# Substitutions in a minibinder against a Marinomonas periplasmic heavy metal sensor

Target, the periplasmic heavy metal sensor from Marinomonas: MTTLNAKRYKKSALALVAAAAVTMASTSFAAGSAQAPVKSMDPYSEQALDRMAAELKLDAITKKKAGKLFAEAREDRQDVIEDLQELRKPMMQLNPVDKDYVDQVADLSEKRSDLMQTLEVQQAKTTHEFYALLTPQQVQLMQDRRK

Starting binder: KTREEYFLEDFEEGMREIVESSGGEVSEELEEAFSEVKEDAEDVAEAKSAGDEEELSSSASDLSSSISDFVSFFDDGEELYIAMMQYVNFFVYF

Here is the predicted structure of the unmutated complex.
């Protein structure tokens, strides 16, 4: 029950992320800054994995597989965030007086929405693959801690 | 340490790194925005720990708003907002 609601809540939380488009209109632009802050907010850090591995008592082979999974997740996440950053300049260059302004907004908004969906799907895929590495007892431990 | 305590510590440390990497001065307004995010993150962690889905939805909405305010102080606010909300989603769903 809670798990099904959590999946729906993930969809709702991404809807809240889409609402942040209003905030973007007020931000200034600086190349390079995005990479450093994104790394600071890394859910797939080696430290996070080390803590989970200790809690779940992962053997060395499983921890190594989880490490590769997290490293791939970090890279995939960074790629999508870089693609989102590339939309910033076109968004800034839109001019409301242009006859095709609304179509231009619609095109960029669609690309942005697709990238947001990609982030959500990547996180779900990484979560699924991580759980697939676990024994039934380790899965239960993860689920007990989620409740 | 509990999972919620690690989340709150790591989240706050990430926020401090964002502030430090910006190189800017820390205004009272930025400090207030930082503190508001921290308080809202605590509410999300508490709601998650309690299994209270209605409170989790409400507190997550509040956290989204305070994160939006916080990231408005930085040049890369959109990417910061996305990264921070994804981090919260990881805690809630992973």
């Amino acid at each position: 029950m809670t798990t099904l609601n959590a999946k729906r809540y993930k969809k709702s939380a991404l809807a809240l992320v889409a609402a942040a488009a209003v905030t973007m209109a007020s931000t200034s632009f600086a190349a390079g800054s995005a990479q450093a802050p994104v790394k600071s907010m890394d859910p797939y850090s080696e430290q996070a994995l080390d803590r989970m591995a200790a809690e779940l008592k992962l053997d060395a082979i499983t921890k190594k597989k989880a490490g590769k999974l997290f490293a791939e997740a970090r890279e995939d996440r960074q790629d999508v965030i870089e693609d989102l950053q590339e939309l910033r300049k076109p968004m800034m260059q839109l001019n409301p007086v242009d006859k095709d302004y609304v179509d231009q907004v619609a095109d960029l908004s669609e690309k942005r929405s697709d990238l947001m969906q990609t982030l959500e799907v990547q996180q779900a895929k990484t979560t699924h693959e991580f759980y697939a590495l676990l024994t039934p007892q380790q899965v239960q431990l993860m689920q007990d801690r989620r409740k | 340490k509990t999972r919620e305590e690690y989340f709150l510590e790591d989240f706050e440390e990430g926020m401090r790194e964002i502030v430090e990497s910006s190189g800017g001065e820390v205004s009272e307004e930025l400090e207030e925005a930082f503190s508001e995010v921290k308080e809202d993150a605590e509410d999300v962690a508490e709601a998650k720990s309690a299994g209270d889905e209605e409170e989790l939805s409400s507190s997550a909405s509040d956290l989204s708003s305070s994160i939006s305010d916080f990231v408005s102080f930085f040049d890369d606010g959109e990417e910061l907002y996305i990264a921070m909300m994804q981090y919260v989603n990881f805690f809630v769903y992973f």

Every structure and effect described here comes from computer modelling of the interface, not from measurement.

## Round 1: Gln86Arg and Phe94Leu

Q: With the starting binder as the reference, what do Gln86Arg in helix 4 and Phe94Leu at the C-terminus do?

A: The calculation strongly disfavors the pair. Arg86 replaces a hydrogen bond to target Arg77 with a like charge beside it. Leu94 touches only target Gln123, whereas Phe94 nestles among target Met52, Phe70, Thr127, Phe130 and Met142. Either change could be responsible, and neither is kept.

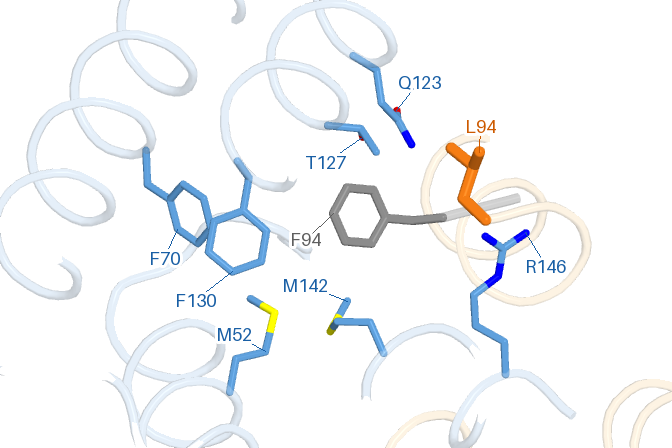
Phe94Leu, with the old side chain gray, the new one orange, and target residues including Met52, Phe70 and Gln123 blue. Each close-up shows one of several predicted models, with close polar atoms joined by dashes; the description keeps to bonds found in a majority of the models.

## Round 2: Ala83Met

Q: How does Ala83Met, a longer side chain in helix 4, fare?

A: It is predicted to be harmless but no help, so the reference stays. Met83 still touches target Val38 and also reaches Arg77, but the binder shifts and trades contacts elsewhere, perhaps cancelling any gain.

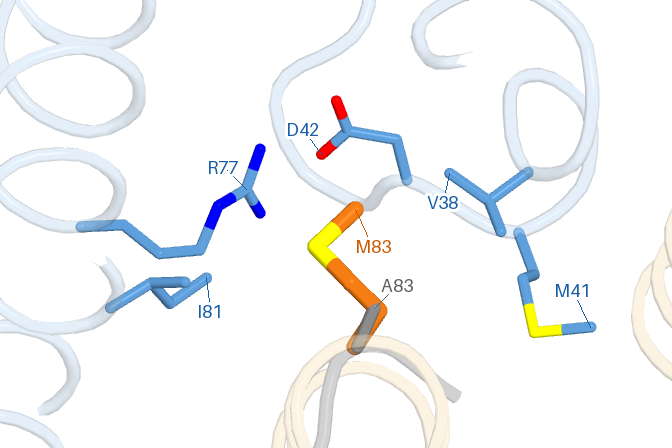
Ala83Met beside target Val38, Met41 and Arg77.

## Round 3: Phe11Val and Ala83Met

Q: What if Phe11Val in helix 1 accompanies Ala83Met?

A: The modelled interaction gets stronger, and this becomes the reference. Val11 rests on target Met41 as the ring did, while Met83 only grazes the target. Helix 1 resettles, with binder Glu17 bonding to the backbone of target Lys39. Since Ala83Met alone is neutral, the smaller residue at 11 seems to matter, by itself or together with Met83.

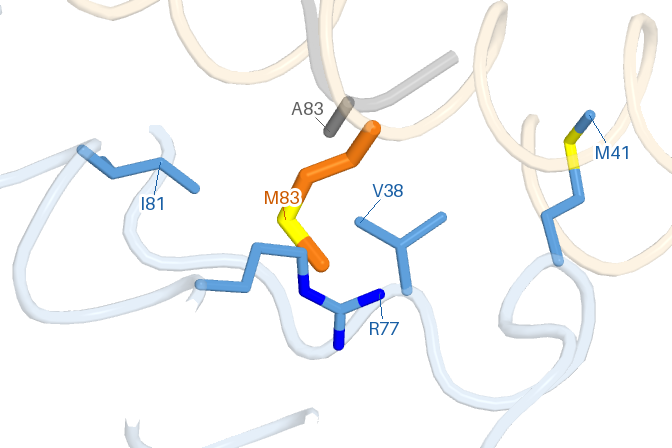
Ala83Met among target Val38, Met41, Arg77 and Ile81.

## Round 4: Phe94Gln

Q: What follows when Phe94Gln makes the last residue polar?

A: It is predicted to stabilize the complex and is carried forward. In the reference, Phe94 now leans only on target Thr127, so there may be little hydrophobic packing to lose. Gln94 instead hydrogen-bonds through its backbone to target Arg145.

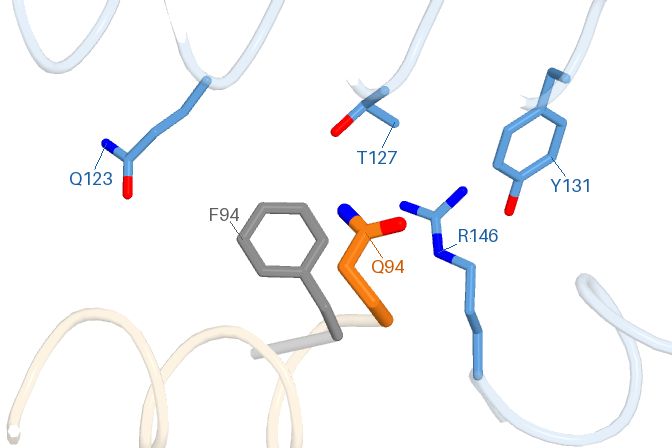
Phe94Gln near target Thr127, Tyr131 and Arg146.

## Round 5: Asp62Gly and Phe90Met

Q: What comes of Asp62Gly in helix 3 with Phe90Met in helix 4?

A: The modelled interaction is about unchanged, and neither is retained. Gly62 gives up only a marginal contact with target Arg8. Met90 preserves the packing against target Pro43 and adds Gln123, suggesting that a flexible hydrophobic chain can stand in for the ring.

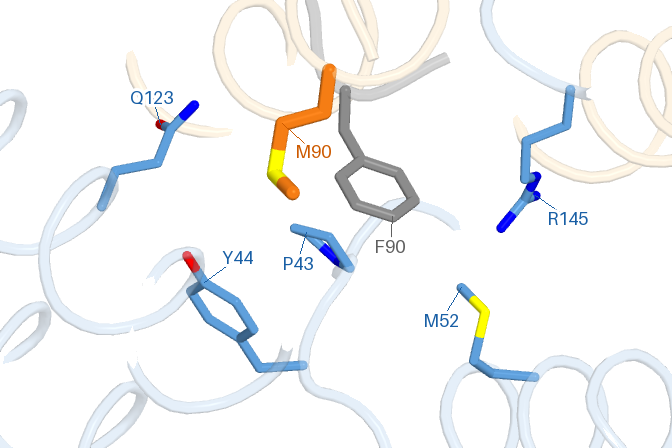
Phe90Met with target Pro43, Met52 and Gln123.

## Round 6: Arg3Gln and Leu30Lys

Q: How do Arg3Gln in helix 1 and Leu30Lys in helix 2 compare with the reference?

A: They are expected to hurt badly and are dropped. Gln3 turns a like-charge encounter with target Arg145 into a hydrogen bond, and position 30 has no lasting target contact either way. The contacts do not explain the loss, though lysine might disturb the binder's own packing.

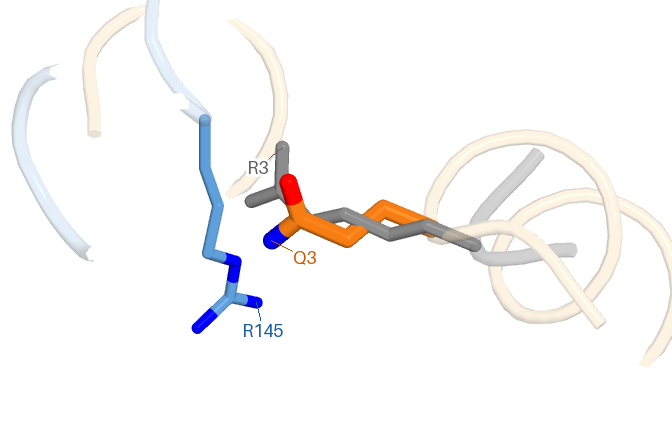
Arg3Gln next to target Arg145.

## Round 7: Lys48Asn and Tyr93Glu

Q: What is the effect of Lys48Asn in helix 2 plus Tyr93Glu in helix 4?

A: The pair is predicted to destabilize the complex greatly, so the reference stands. Lys48 skims target Arg145 and Arg146, whereas Asn48 bonds to target Lys10. Glu93 retains the backbone bond to target Arg146 and adds a bond to Ser12. These new polar contacts may not repay the loss of the ring or the positive charge.

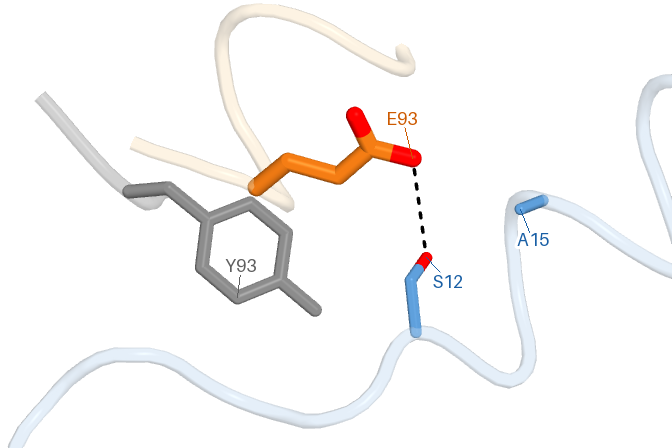
Tyr93Glu near target Ser12 and Ala15.

## Round 8: Ile82Phe

Q: What does an aromatic ring do in helix 4, through Ile82Phe?

A: The modelled interaction gets much weaker, and Ile82 stays. Phe82 keeps the contact with target Met116 and adds Leu119, but the binder moves. The ring's shape may suit this hydrophobic patch poorly, even though it touches more of it.

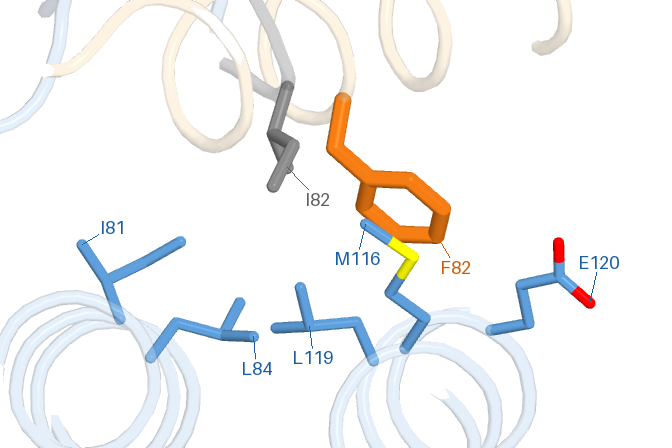
Ile82Phe with target Leu84, Met116 and Leu119.

## Round 9: Ser22Ala and Val88Ala

Q: What happens with Ser22Ala in helix 1 and Val88Ala in helix 4?

A: They are predicted to be very harmful and are discarded. Position 22 makes no consistent target contact, and Ala88 loses just a faint touch on target Met41. Yet helix 1 loses contacts with target Ser40 and Met41, which suggests an indirect effect on how the helices sit.

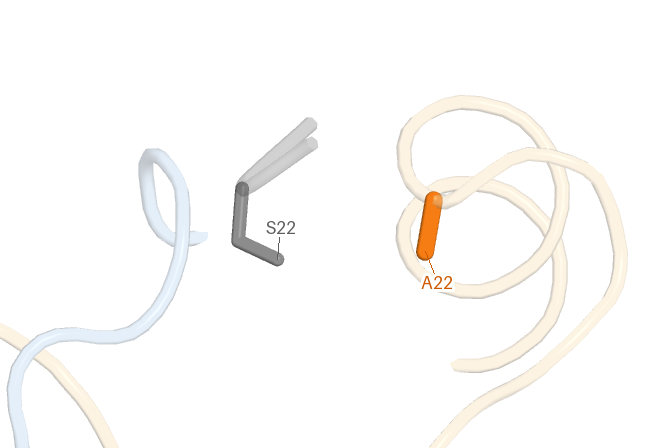
Ser22Ala, with the old binder overlaid on the new pose and no target residue near enough to draw.

## Round 10: Arg3Tyr

Q: How does Arg3Tyr in helix 1 fare?

A: It is disfavored by the calculation, and Arg3 remains. Tyr3 lies against target Arg145 as arginine does, without the like charge, so the contacts leave this unexplained. Removing an apparent repulsion need not help.

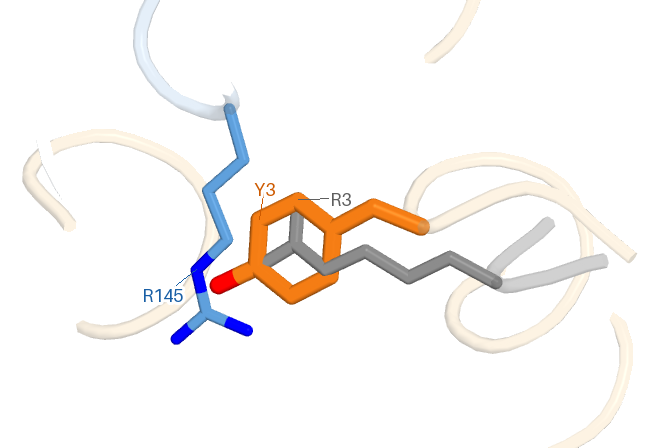
Arg3Tyr beside target Arg145.

## Round 11: Asp76Asn and Tyr87Gly

Q: What results from Asp76Asn in a loop and Tyr87Gly in helix 4?

A: The pair is expected to help and joins the reference. Tyr87 covers target Met41, Asp42 and Pro43, whereas Gly87 forms a backbone-to-backbone hydrogen bond with Met41, plausibly because losing the ring allows a closer approach. Asn76, like Asp76, only brushes target Arg88. Their separate contributions are unknown.

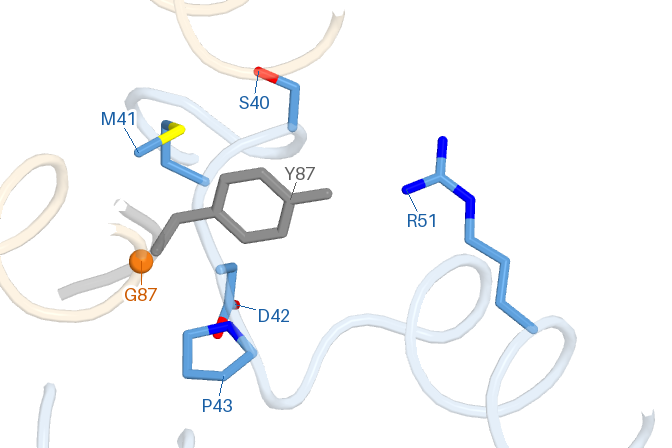
Tyr87Gly alongside target Met41, Asp42 and Pro43.

## Round 12: Glu32Arg and Ile82Leu

Q: What about Glu32Arg in helix 2 with Ile82Leu in helix 4?

A: The modelled interaction weakens, and neither is kept. Leu82 holds on to target Met116 and gains a backbone bond to Arg77, but loses Leu119. Position 32 has no stable target contact before or after. Altered branching at 82 could be the cause, as could the charge reversal.

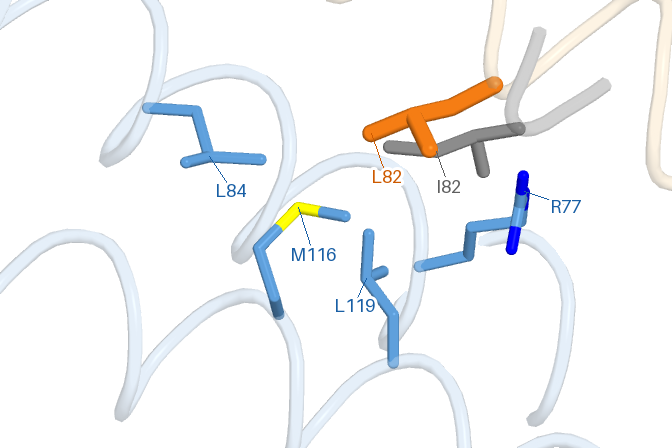
Ile82Leu among target Arg77, Met116 and Leu119.

## Round 13: Asn76Phe and Gly87Tyr

Q: How do two rings, from Asn76Phe and Gly87Tyr, affect the complex?

A: They are predicted to destabilize it severely, leaving the reference in place. Loop residue Phe76 spreads over target Gln35, Gln85 and Arg88, a polar surface that may be costly to cover. Tyr87 regains its packing on target Met41 through Pro43 but forfeits the backbone bond.

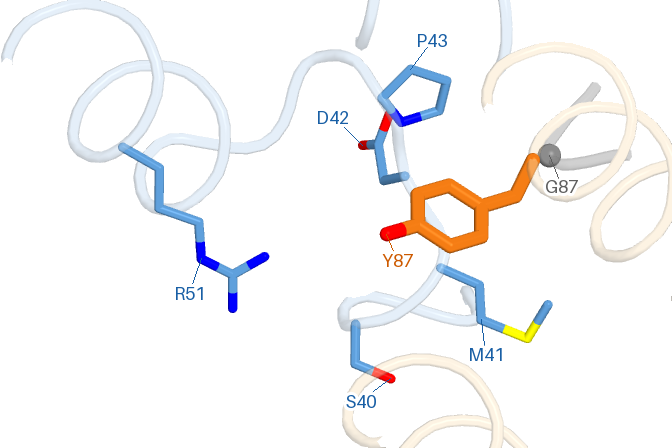
Gly87Tyr with target Met41, Asp42 and Pro43.

## Round 14: Val11Phe and Asp75Pro

Q: What do Val11Phe in helix 1 and Asp75Pro in the loop do together?

A: The calculation heavily disfavors them, and both are dropped. Phe11 still meets target Met41, while Pro75 settles on target Ala30, which Asp75 hardly reaches. Binder Glu17 and Gly87 lose their bonds to the target backbone, perhaps displaced by the added bulk or a stiffer loop.

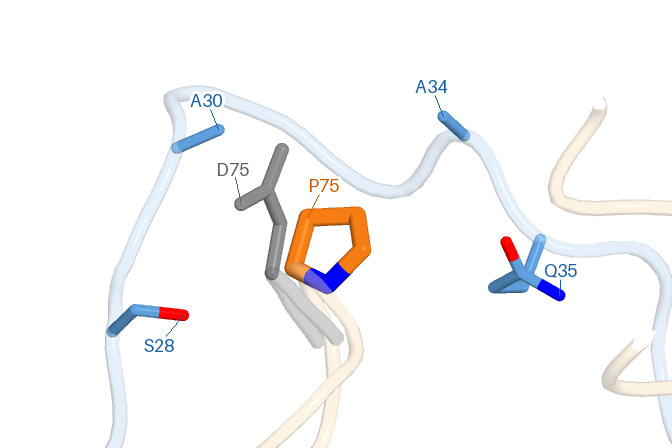
Asp75Pro near target Ser28, Ala30 and Gln35, with the old binder overlaid on the new pose.

## Round 15: Gln94Phe

Q: What happens when Gln94Phe restores the original C-terminal residue?

A: The modelled interaction becomes far weaker, so Gln94 stays. Phe94 contacts target Ala124 and Thr127 and bonds through its backbone to Arg146, but glutamine's hydrogen bonds to target Tyr131 and Arg145 disappear. Those polar links appear to be worth more than the ring's packing.

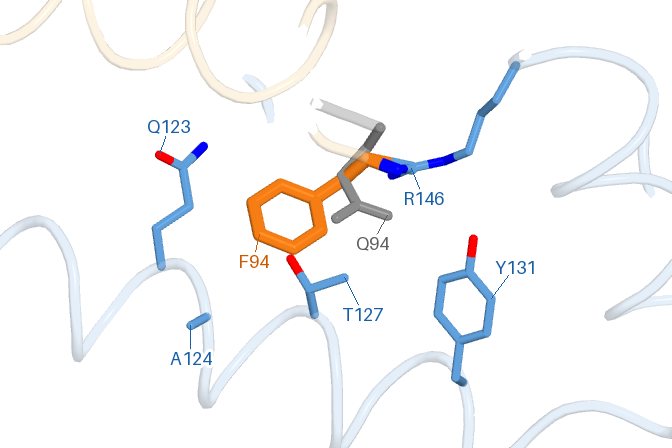
Gln94Phe beside target Ala124, Thr127 and Tyr131.

## Round 16: Asn76Phe and Glu78Lys

Q: How does Asn76Phe fare alongside Glu78Lys in helix 4?

A: The pair is expected to hurt greatly and is not adopted. Lys78 replaces a salt bridge to target Arg112 with a like charge, a likely penalty. Phe76 again covers target Gln35, Gln85 and Arg88 and may share the blame.

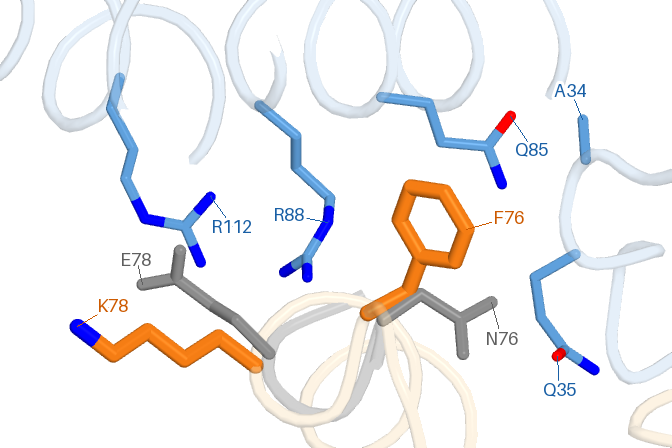
Asn76Phe and Glu78Lys near target Gln35, Gln85, Arg88 and Arg112, with the old binder overlaid on the new pose.

## The resulting design

The best design comes from round 11 and carries Phe11Val, Asp76Asn, Ala83Met, Tyr87Gly and Phe94Gln. Its modelled interaction is far stronger than the starting binder's.

Final binder: KTREEYFLEDVEEGMREIVESSGGEVSEELEEAFSEVKEDAEDVAEAKSAGDEEELSSSASDLSSSISDFVSFFDNGEELYIMMMQGVNFFVYQ

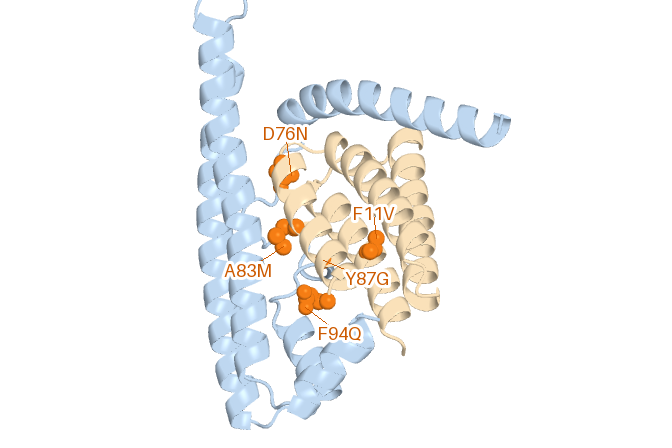
The whole final complex, with the target pale blue, the binder pale orange and the substituted side chains as orange spheres.

## What this target wants from a binder

The predictions favor an interface carried by binder helices 1 and 4 around target Val38 through Pro43. Hydrophobic binder residues Val11, Ile18, Met83, Met84 and Phe90 pack along this stretch, while Glu17 and Gly87 bond to its backbone. Small residues at 11 and 87 are favored, though only tested in paired substitutions. Single substitutions support isoleucine over phenylalanine at 82, against target Met116, and glutamine over phenylalanine at 94.

The favored design also gives target arginines acidic or neutral polar partners: binder Asp10 for Arg51, Glu78 for Arg112 and Gln86 for Arg77. The calculation disfavors tyrosine at binder position 3, and pairs that include a positive charge at 78 or 86, phenylalanine at 76, proline at 75 or glutamate at 93. Even positions with little target contact, such as 22, 30 and 88, call for caution.